The starting design is a nanobody of 120 residues, modelled against nuclear transport factor 2 from Dictyostelium.

Target sequence: MQSVDPQVVGVGKQFVEHYYGIFDSNRAGLTQIYQQQTTLTWEGKFLSGADAIVKHIVELPFQQTNRKINSIDCQQTYQPGIMITVTGTLIIDGEAKNQLKFVQVFNLASNNGSFLLINDFFRLVLD

Starting nanobody: QVQLVESGGGLVQPGGSLRLSCAASGFTLSNHYMSWVRQAPGEGFEWVSSISTSGTTEDGDSAKGRFTTSRDDAKNTLYLQMSNLQPEDTGVYYCATLILASPGVFKYSWGQGTQVTVSS

Modelled complex:
């Protein structure tokens, strides 16, 4: 049976749960994930480097977030690494009425069993 | 120092049961998506089961209906309850997760494994 390598899926899902665990509890802690070479496009705004990325995220106009994950898809990339696509619903400041659909794409580069976040794309999904 | 230590393996007859444990130290299990994988002699790794931070499980084809993964976050321990074991379940069983090894660097980690042997 042809399927995605279980290690790829395991890495991708753990990364996503780790990332959102920090984002939704204390997003300043994302300094532990973003690096100098990481780029983020947040709703069309391009940001480069850990300091700029974390500053942007910390300064977002809300206090807390929760989310419901709809899907996590993982594939090994050629460079090598792991591409992760996440869809879900974001709940702002505990208000169930303020549910926002989102998509986020993470690209992790791999080297000898280690993984680093290289690219990050975040987009709200509007009807 | 991050460690995962599997235990509870052994020799059982076909149809028997075993409960494997995975003791975690150097990190807090409650923040980790955890997996059980196994390796039979001469074969690659096979995914057995996974459990999310919220306790939701996902089972591989060979484990469905026979194995139950659980976590006790207070004891920092992951469990695999195996029942109706068959010879094809023989192998070394590992627990695995992604660990933040240094700032911005993640490493997929597993322990030494615990041997499960199913034979008459």
């Amino acid at each position: 049976m042809q399927s995605v390598d279980p290690q790829v899926v395991g890495v991708g899902k753990q990364f996503v749960e780790h990332y959102y665990g920090i984002f939704d509890s204390n997003r300043a802690g994302l300094t532990q994930i973003y690096q100098q070479q990481t780029t983020l496009t947040w709703e069309g705004k391009f940001l480069s480097g850990a300091d700029a990325i974390v500053k942007h995220i910390v300064e977002l106009p809300f206090q807390q977030t929760n989310r419901k994950i709809n899907s996590i898809d993982c594939q090994q990339t050629y460079q090598p690494g792991i591409m992760i696509t996440v869809t879900g619903t974001l709940i702002i400041d505990g208000e169930a009425k303020n549910q926002l659909k989102f998509v986020q794409v993470f690209n992790l580069a791999s080297n000898n069993g280690s993984f680093l976040l290289i690219n990050d794309f975040f987009r709200l999904v509007l009807d | 120092q991050v460690q995962l230590v599997e235990s509870g393996g052994g020799l059982v007859q076909p149809g028997g049961s075993l409960r494997l444990s995975c003791a975690a130290s150097g990190f807090t299990l409650s923040n980790h998506y955890m997996s059980w994988v196994r390796q039979a002699p001469g074969e690659g790794f096979e995914w057995v089961s996974s459990i999310s931070t919220s306790g939701t499980t996902e089972d591989g084809d060979s484990a469905k209906g026979r194995f139950t993964t659980s976590r006790d976050d207070a004891k920092n321990t992951l469990y695999l309850q195996m029942s109706n074991l068959q010879p094809e379940d023989t192998g070394v069983y590992y627990c695995a997760t992604l660990i933040l090894a240094s700032p911005g660097v993640f490493k997929y980690s597993w322990g030494q494994g615990t041997q499960v042997t199913v034979s008459s």

Numbering runs sequentially along each chain, without an antibody scheme. The nanobody's CDR1 and CDR2 meet the target helix carrying K13, Q14 and E17, while CDR3 reaches across V11, F15 and H18 to Q32, I33 and the strand residue F115. All structures and binding effects here are computer predictions, not laboratory measurements.

What happens with Y108D, which replaces a CDR3 tyrosine resting on the target's Q7 and V11? Predicted binding is improved, and this design becomes the current lead. D108 still touches V11 and forms a backbone-to-backbone hydrogen bond with target G113, while the binder's L98 gains contact with F115. The smaller side chain may let the backbones approach.

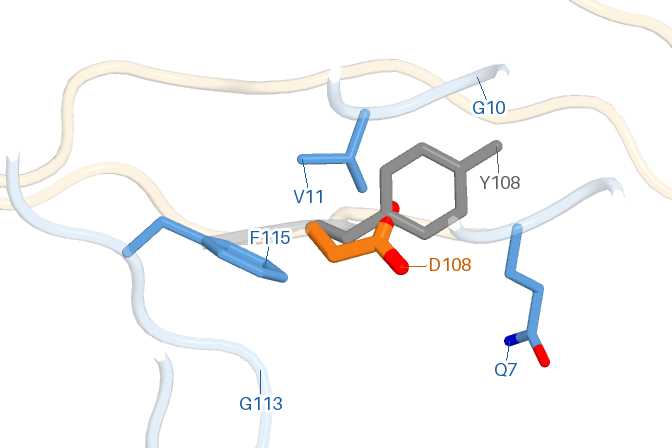
Y108D near Q7, V11 and G113, with the old side chain gray, the new one orange and target residues blue. Each close-up shows one of several predicted models, with close polar atoms joined by dashes; only those that persist from model to model count as bonds in the text.

CDR1's Y33 lies against target K13, Q14 and E17, with a backbone hydrogen bond to Q14, so how does Y33T fare? The modelled interface deteriorates sharply, and Y33 stays. The nanobody can no longer be placed reliably, probably because threonine is too short to cover the same stretch of helix.

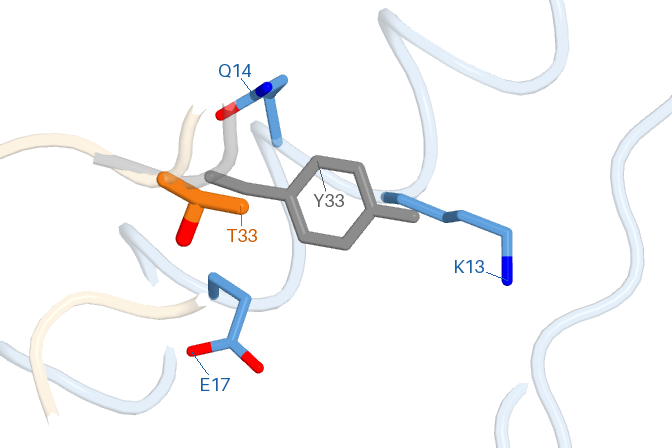
Y33T beside target K13, Q14 and E17.

What does S52R do in CDR2, where the serine only grazes target E17? Predicted affinity is higher, and the replacement is kept. R52 lies against E17 and forms a salt bridge with it, suggesting that a long, positive side chain suits this acidic spot.

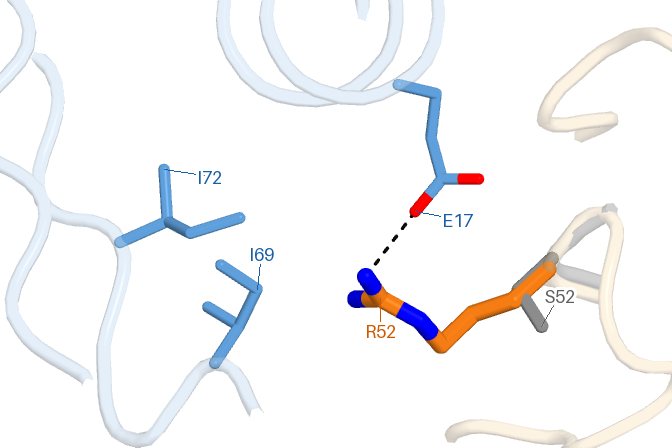
S52R with target E17, I69 and I72.

The next round pairs S35P in CDR1 with T97N in CDR3, both at residues that just brush target Q14. What follows? The modelled interaction gets much weaker, and neither is kept. Both new residues still brush Q14, so the contacts offer no explanation. Proline might disturb the nanobody's own backbone, but the two effects cannot be separated.

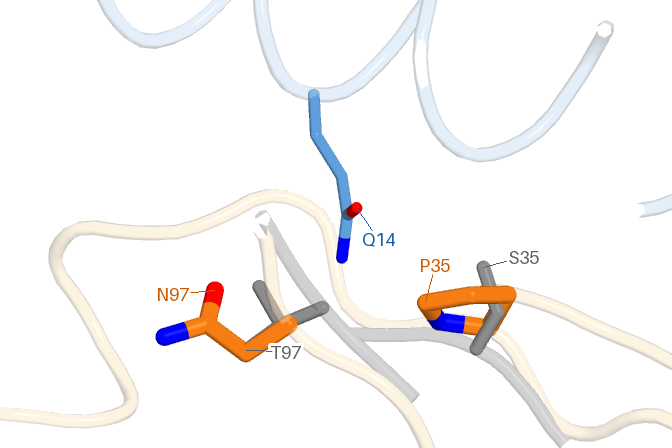
S35P and T97N near target Q14.

How do L100W and G104Q fare together, given that L100 rests on target Q32 and G104 shares a backbone hydrogen bond with it? The pair is predicted to impair binding severely and is dropped. No dependable binding position emerges, and either larger side chain could be crowding CDR3.

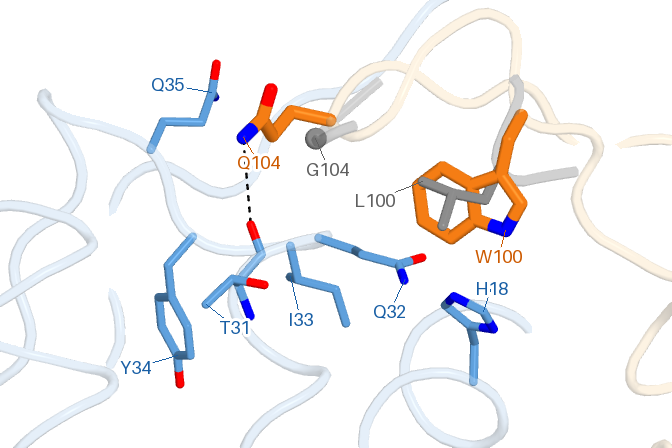
L100W and G104Q near target H18, Q32, I33 and Q35.

CDR1's N31 has no lasting target contact, and CDR3's P103 skims Q32 and Q35. What comes of N31S with P103G? The modelled interface improves greatly, and both join the current lead. S31 also makes no steady contact, but the G103 backbone hydrogen-bonds to Q35. The binder's S35 gains a hydrogen bond to Q14 and its V105 meets L116, while G104 loses its bond to Q32. Glycine's flexibility may let the loop resettle, although neither replacement is tested alone.

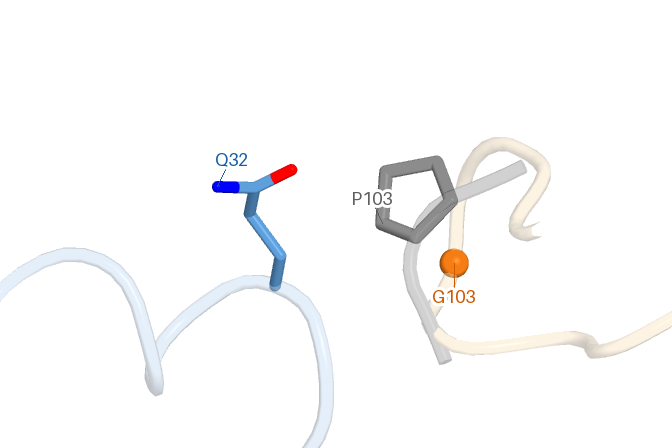
P103G beside target Q32.

Does T57V matter, at a CDR2 position with no consistent target contact? Predicted binding is essentially unchanged, and T57 is retained. The valine also stays clear of the target, and although the binder's Y33 regains a backbone hydrogen bond to Q14, no clear benefit follows.

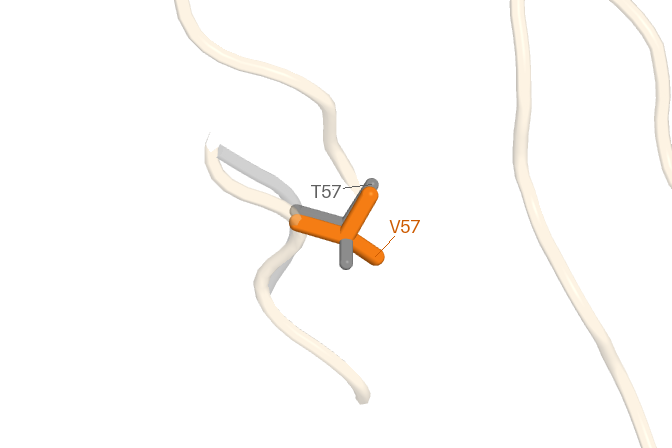
T57V, with no target residue close enough to draw.

In the current lead, L98 sits against target V11, Q14 and F15, with backbone hydrogen bonds to Q14 and H18, while G103 bonds to Q35. What is the effect of L98K with G103R? Predicted affinity is far lower, so both are discarded. The model finds no convincing arrangement. A charge against greasy V11 and F15 is a plausible cause, as is the loss of glycine's flexibility.

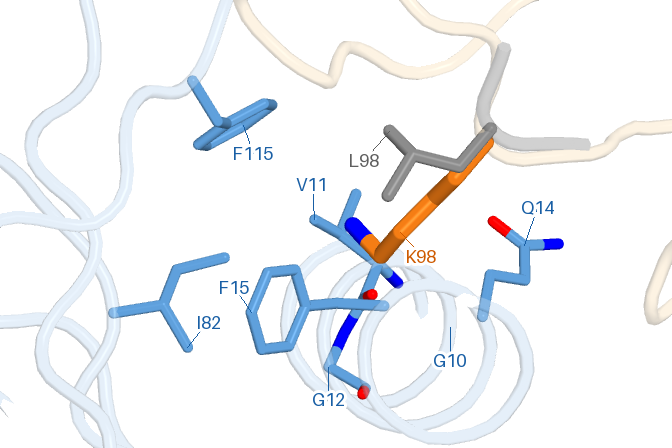
L98K, overlaid on the earlier design's pose, near target V11, Q14 and F15.

What about K107L, at a CDR3 lysine lightly touching target G113 and S114? Predicted binding is greatly reduced, and the lysine stays. The nanobody's placement becomes uncertain, which such slight contacts do not explain.

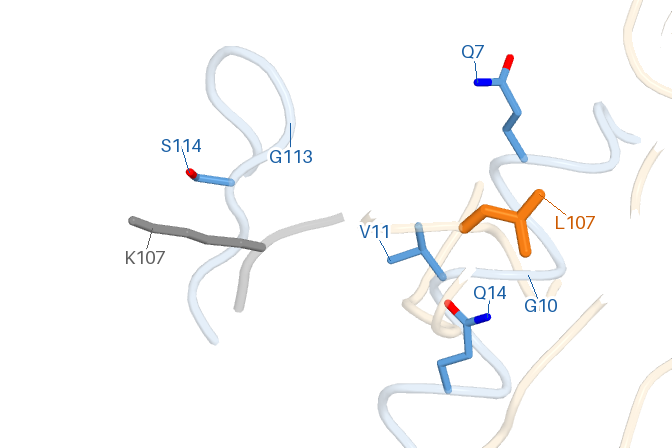
K107L, overlaid on the earlier design's pose, near target G113 and S114.

The binder's L100 now only skirts target H18, I22, Q32 and I33. How does L100Y compare? The modelled interface deteriorates markedly, and the replacement is rejected. Y100 just grazes H18 and Q32, the binder's S35 and A96 lose hydrogen bonds to Q14, and T53 no longer lies against E17. A residue that fits differently here may shift the wider interface.

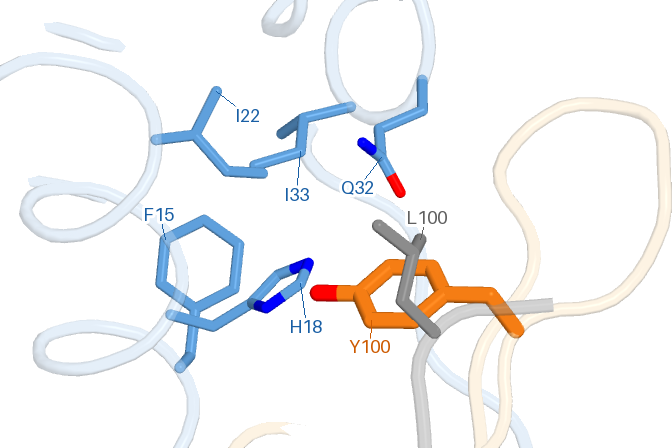
L100Y among target H18, I22, Q32 and I33.

What results from G104F, where the glycine makes faint contact with target Q32, I33, Q35, F115 and L116? It is predicted to impair binding heavily, so G104 remains. No trustworthy complex is found. With so many neighbours close by, there may be little room for a side chain.

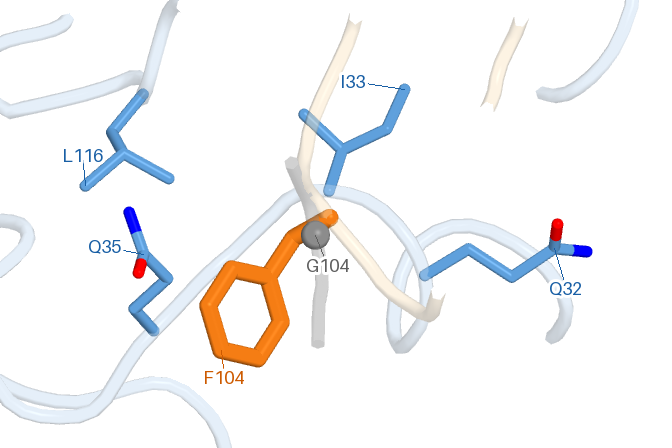
G104F near target Q32, I33, Q35 and L116.

And if G104P, at that same glycine, is combined with T97L, at the threonine brushing target Q14? The modelled interaction gets far weaker, and the current lead stands. The model cannot settle on a placement. Proline would restrict the loop and remove a backbone hydrogen-bond donor, though T97L may also contribute.

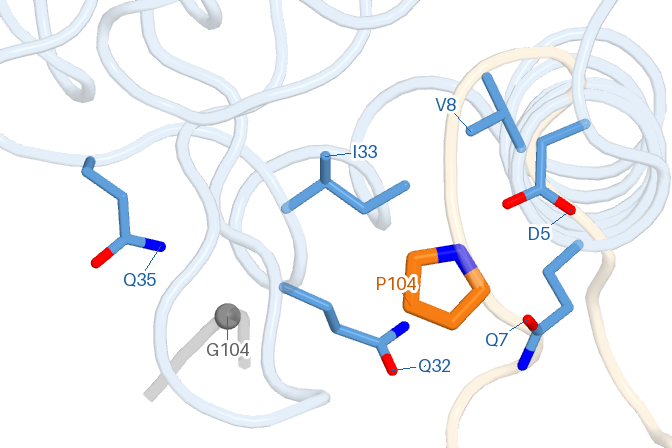
G104P, overlaid on the earlier design's pose, near target Q32, I33 and Q35.

How does L100Q fare, putting a polar side chain where leucine skirts target H18, I22, Q32 and I33? Predicted affinity is much lower, and leucine stays. Q100 lies against H18 and hydrogen-bonds to it and to the Q32 backbone, and the binder's H32, Y33 and W47 gain contacts. However, S35 and A96 lose their bonds to Q14, and L98 its bond to H18. Tyrosine costs the same Q14 bonds, suggesting that leucine's shape helps keep them aligned.

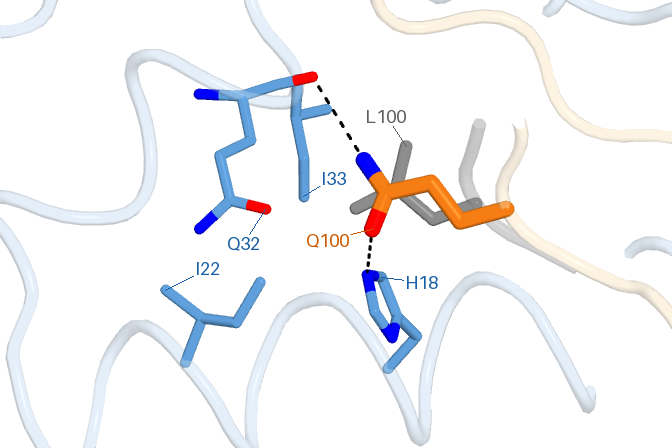
L100Q among target H18, I22, Q32 and I33.

L98 covers target V11, Q14 and F15, while D108 touches V11 and pairs with the G113 backbone. What do L98H and D108S do together? Predicted binding is sharply reduced, and neither is carried forward. The binding position is left in doubt. Histidine may suit the nonpolar patch poorly, but the loss of aspartate could matter too.

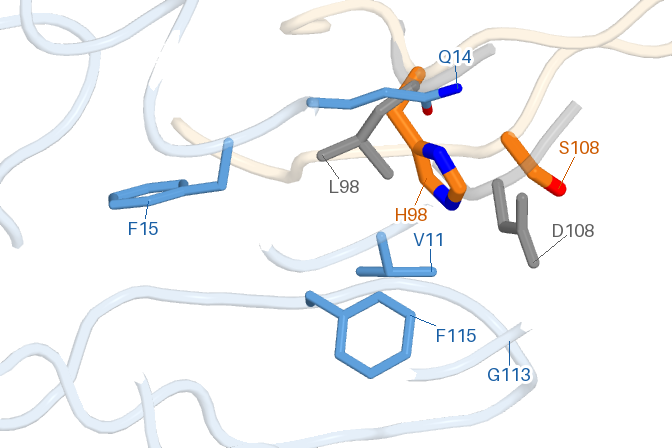
L98H and D108S near target V11, F15 and G113.

What does G104Q do by itself, at the glycine just touching target Q32, I33, Q35, F115 and L116? The modelled interface deteriorates severely, and glycine is retained. The complex again cannot be modelled with confidence. Since polar glutamine and nonpolar phenylalanine give the same result, space or backbone shape probably matters more than polarity.

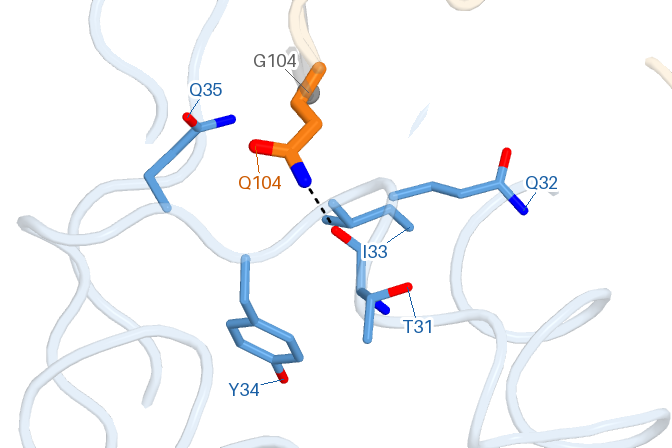
G104Q near target Q32, I33 and Q35.

G103 hydrogen-bonds through its backbone to target Q35, so what changes with G103V? The modelled interaction gets weaker, and the replacement is set aside. V103 rests on Q32 and the binder's G104 bonds to Q32 and Q35, but V105 loses L116. This partly resembles the arrangement with proline, suggesting that glycine allows a more favorable loop shape.

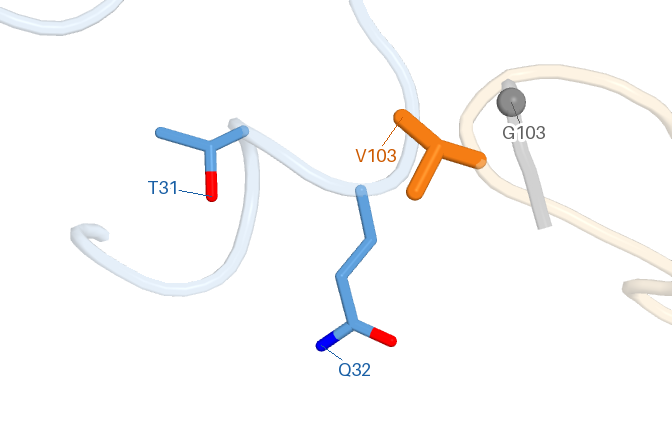
G103V beside target T31 and Q32.

F106 nestles against target F15, H18, I33 and F115 and pairs with the F115 backbone, while L98 covers V11, Q14 and F15. How do L98F and F106Y fare together? Predicted affinity falls steeply, and both are rejected. No reliable arrangement is found. Either the added ring or the added hydroxyl could overfill this largely hydrophobic patch.

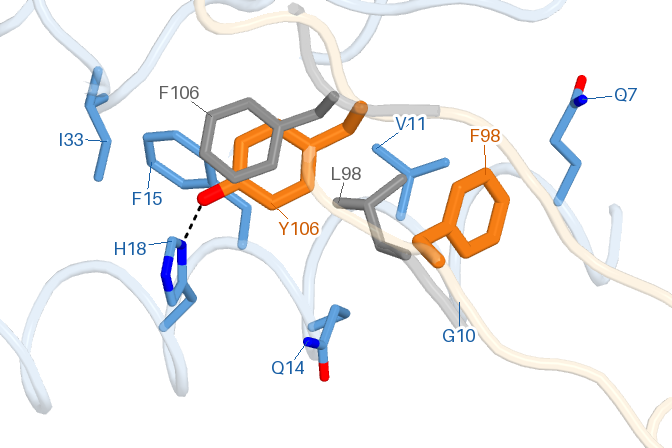
L98F and F106Y near target V11, F15, H18 and I33.

The best design overall carries N31S, S52R, P103G and Y108D. Its interface is modelled with confidence, and its predicted binding is greatly improved over the start.

Final nanobody: QVQLVESGGGLVQPGGSLRLSCAASGFTLSSHYMSWVRQAPGEGFEWVSSIRTSGTTEDGDSAKGRFTTSRDDAKNTLYLQMSNLQPEDTGVYYCATLILASGGVFKDSWGQGTQVTVSS

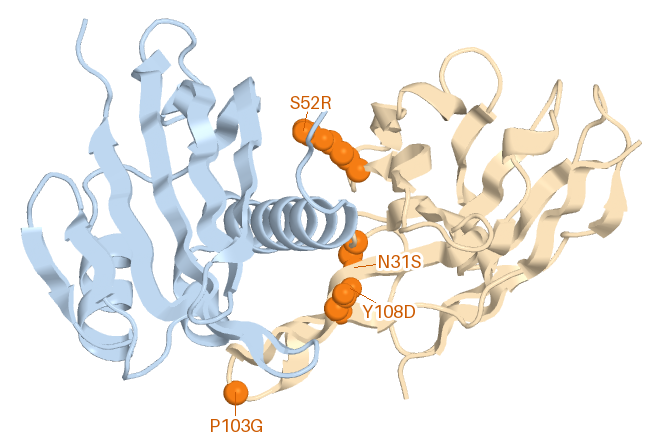
The final complex, with the target pale blue, the binder pale orange and side chains that differ from the start as orange spheres.

Against this target, the predictions favor a hydrophobic core of binder L98 and F106 over V11, F15, I33 and F115, although those two are only ever replaced in paired rounds. Along the target helix, they favor the broad ring of Y33, a long positive R52 beside E17, and hydrogen bonds from S35, A96 and L98 to Q14. T53 also bonds to E17, and E58 forms a salt bridge with K13. In CDR3, they favor aspartate over tyrosine at 108 and glycines at 103 and 104, with backbone bonds reaching target G113, F115 and Q35.

The predictions argue against shrinking Y33, adding a side chain at 104, stiffening 103, or replacing L100 or K107, however light their contacts look. New hydrogen bonds appear to be a poor trade when those to Q14 and H18 are lost elsewhere.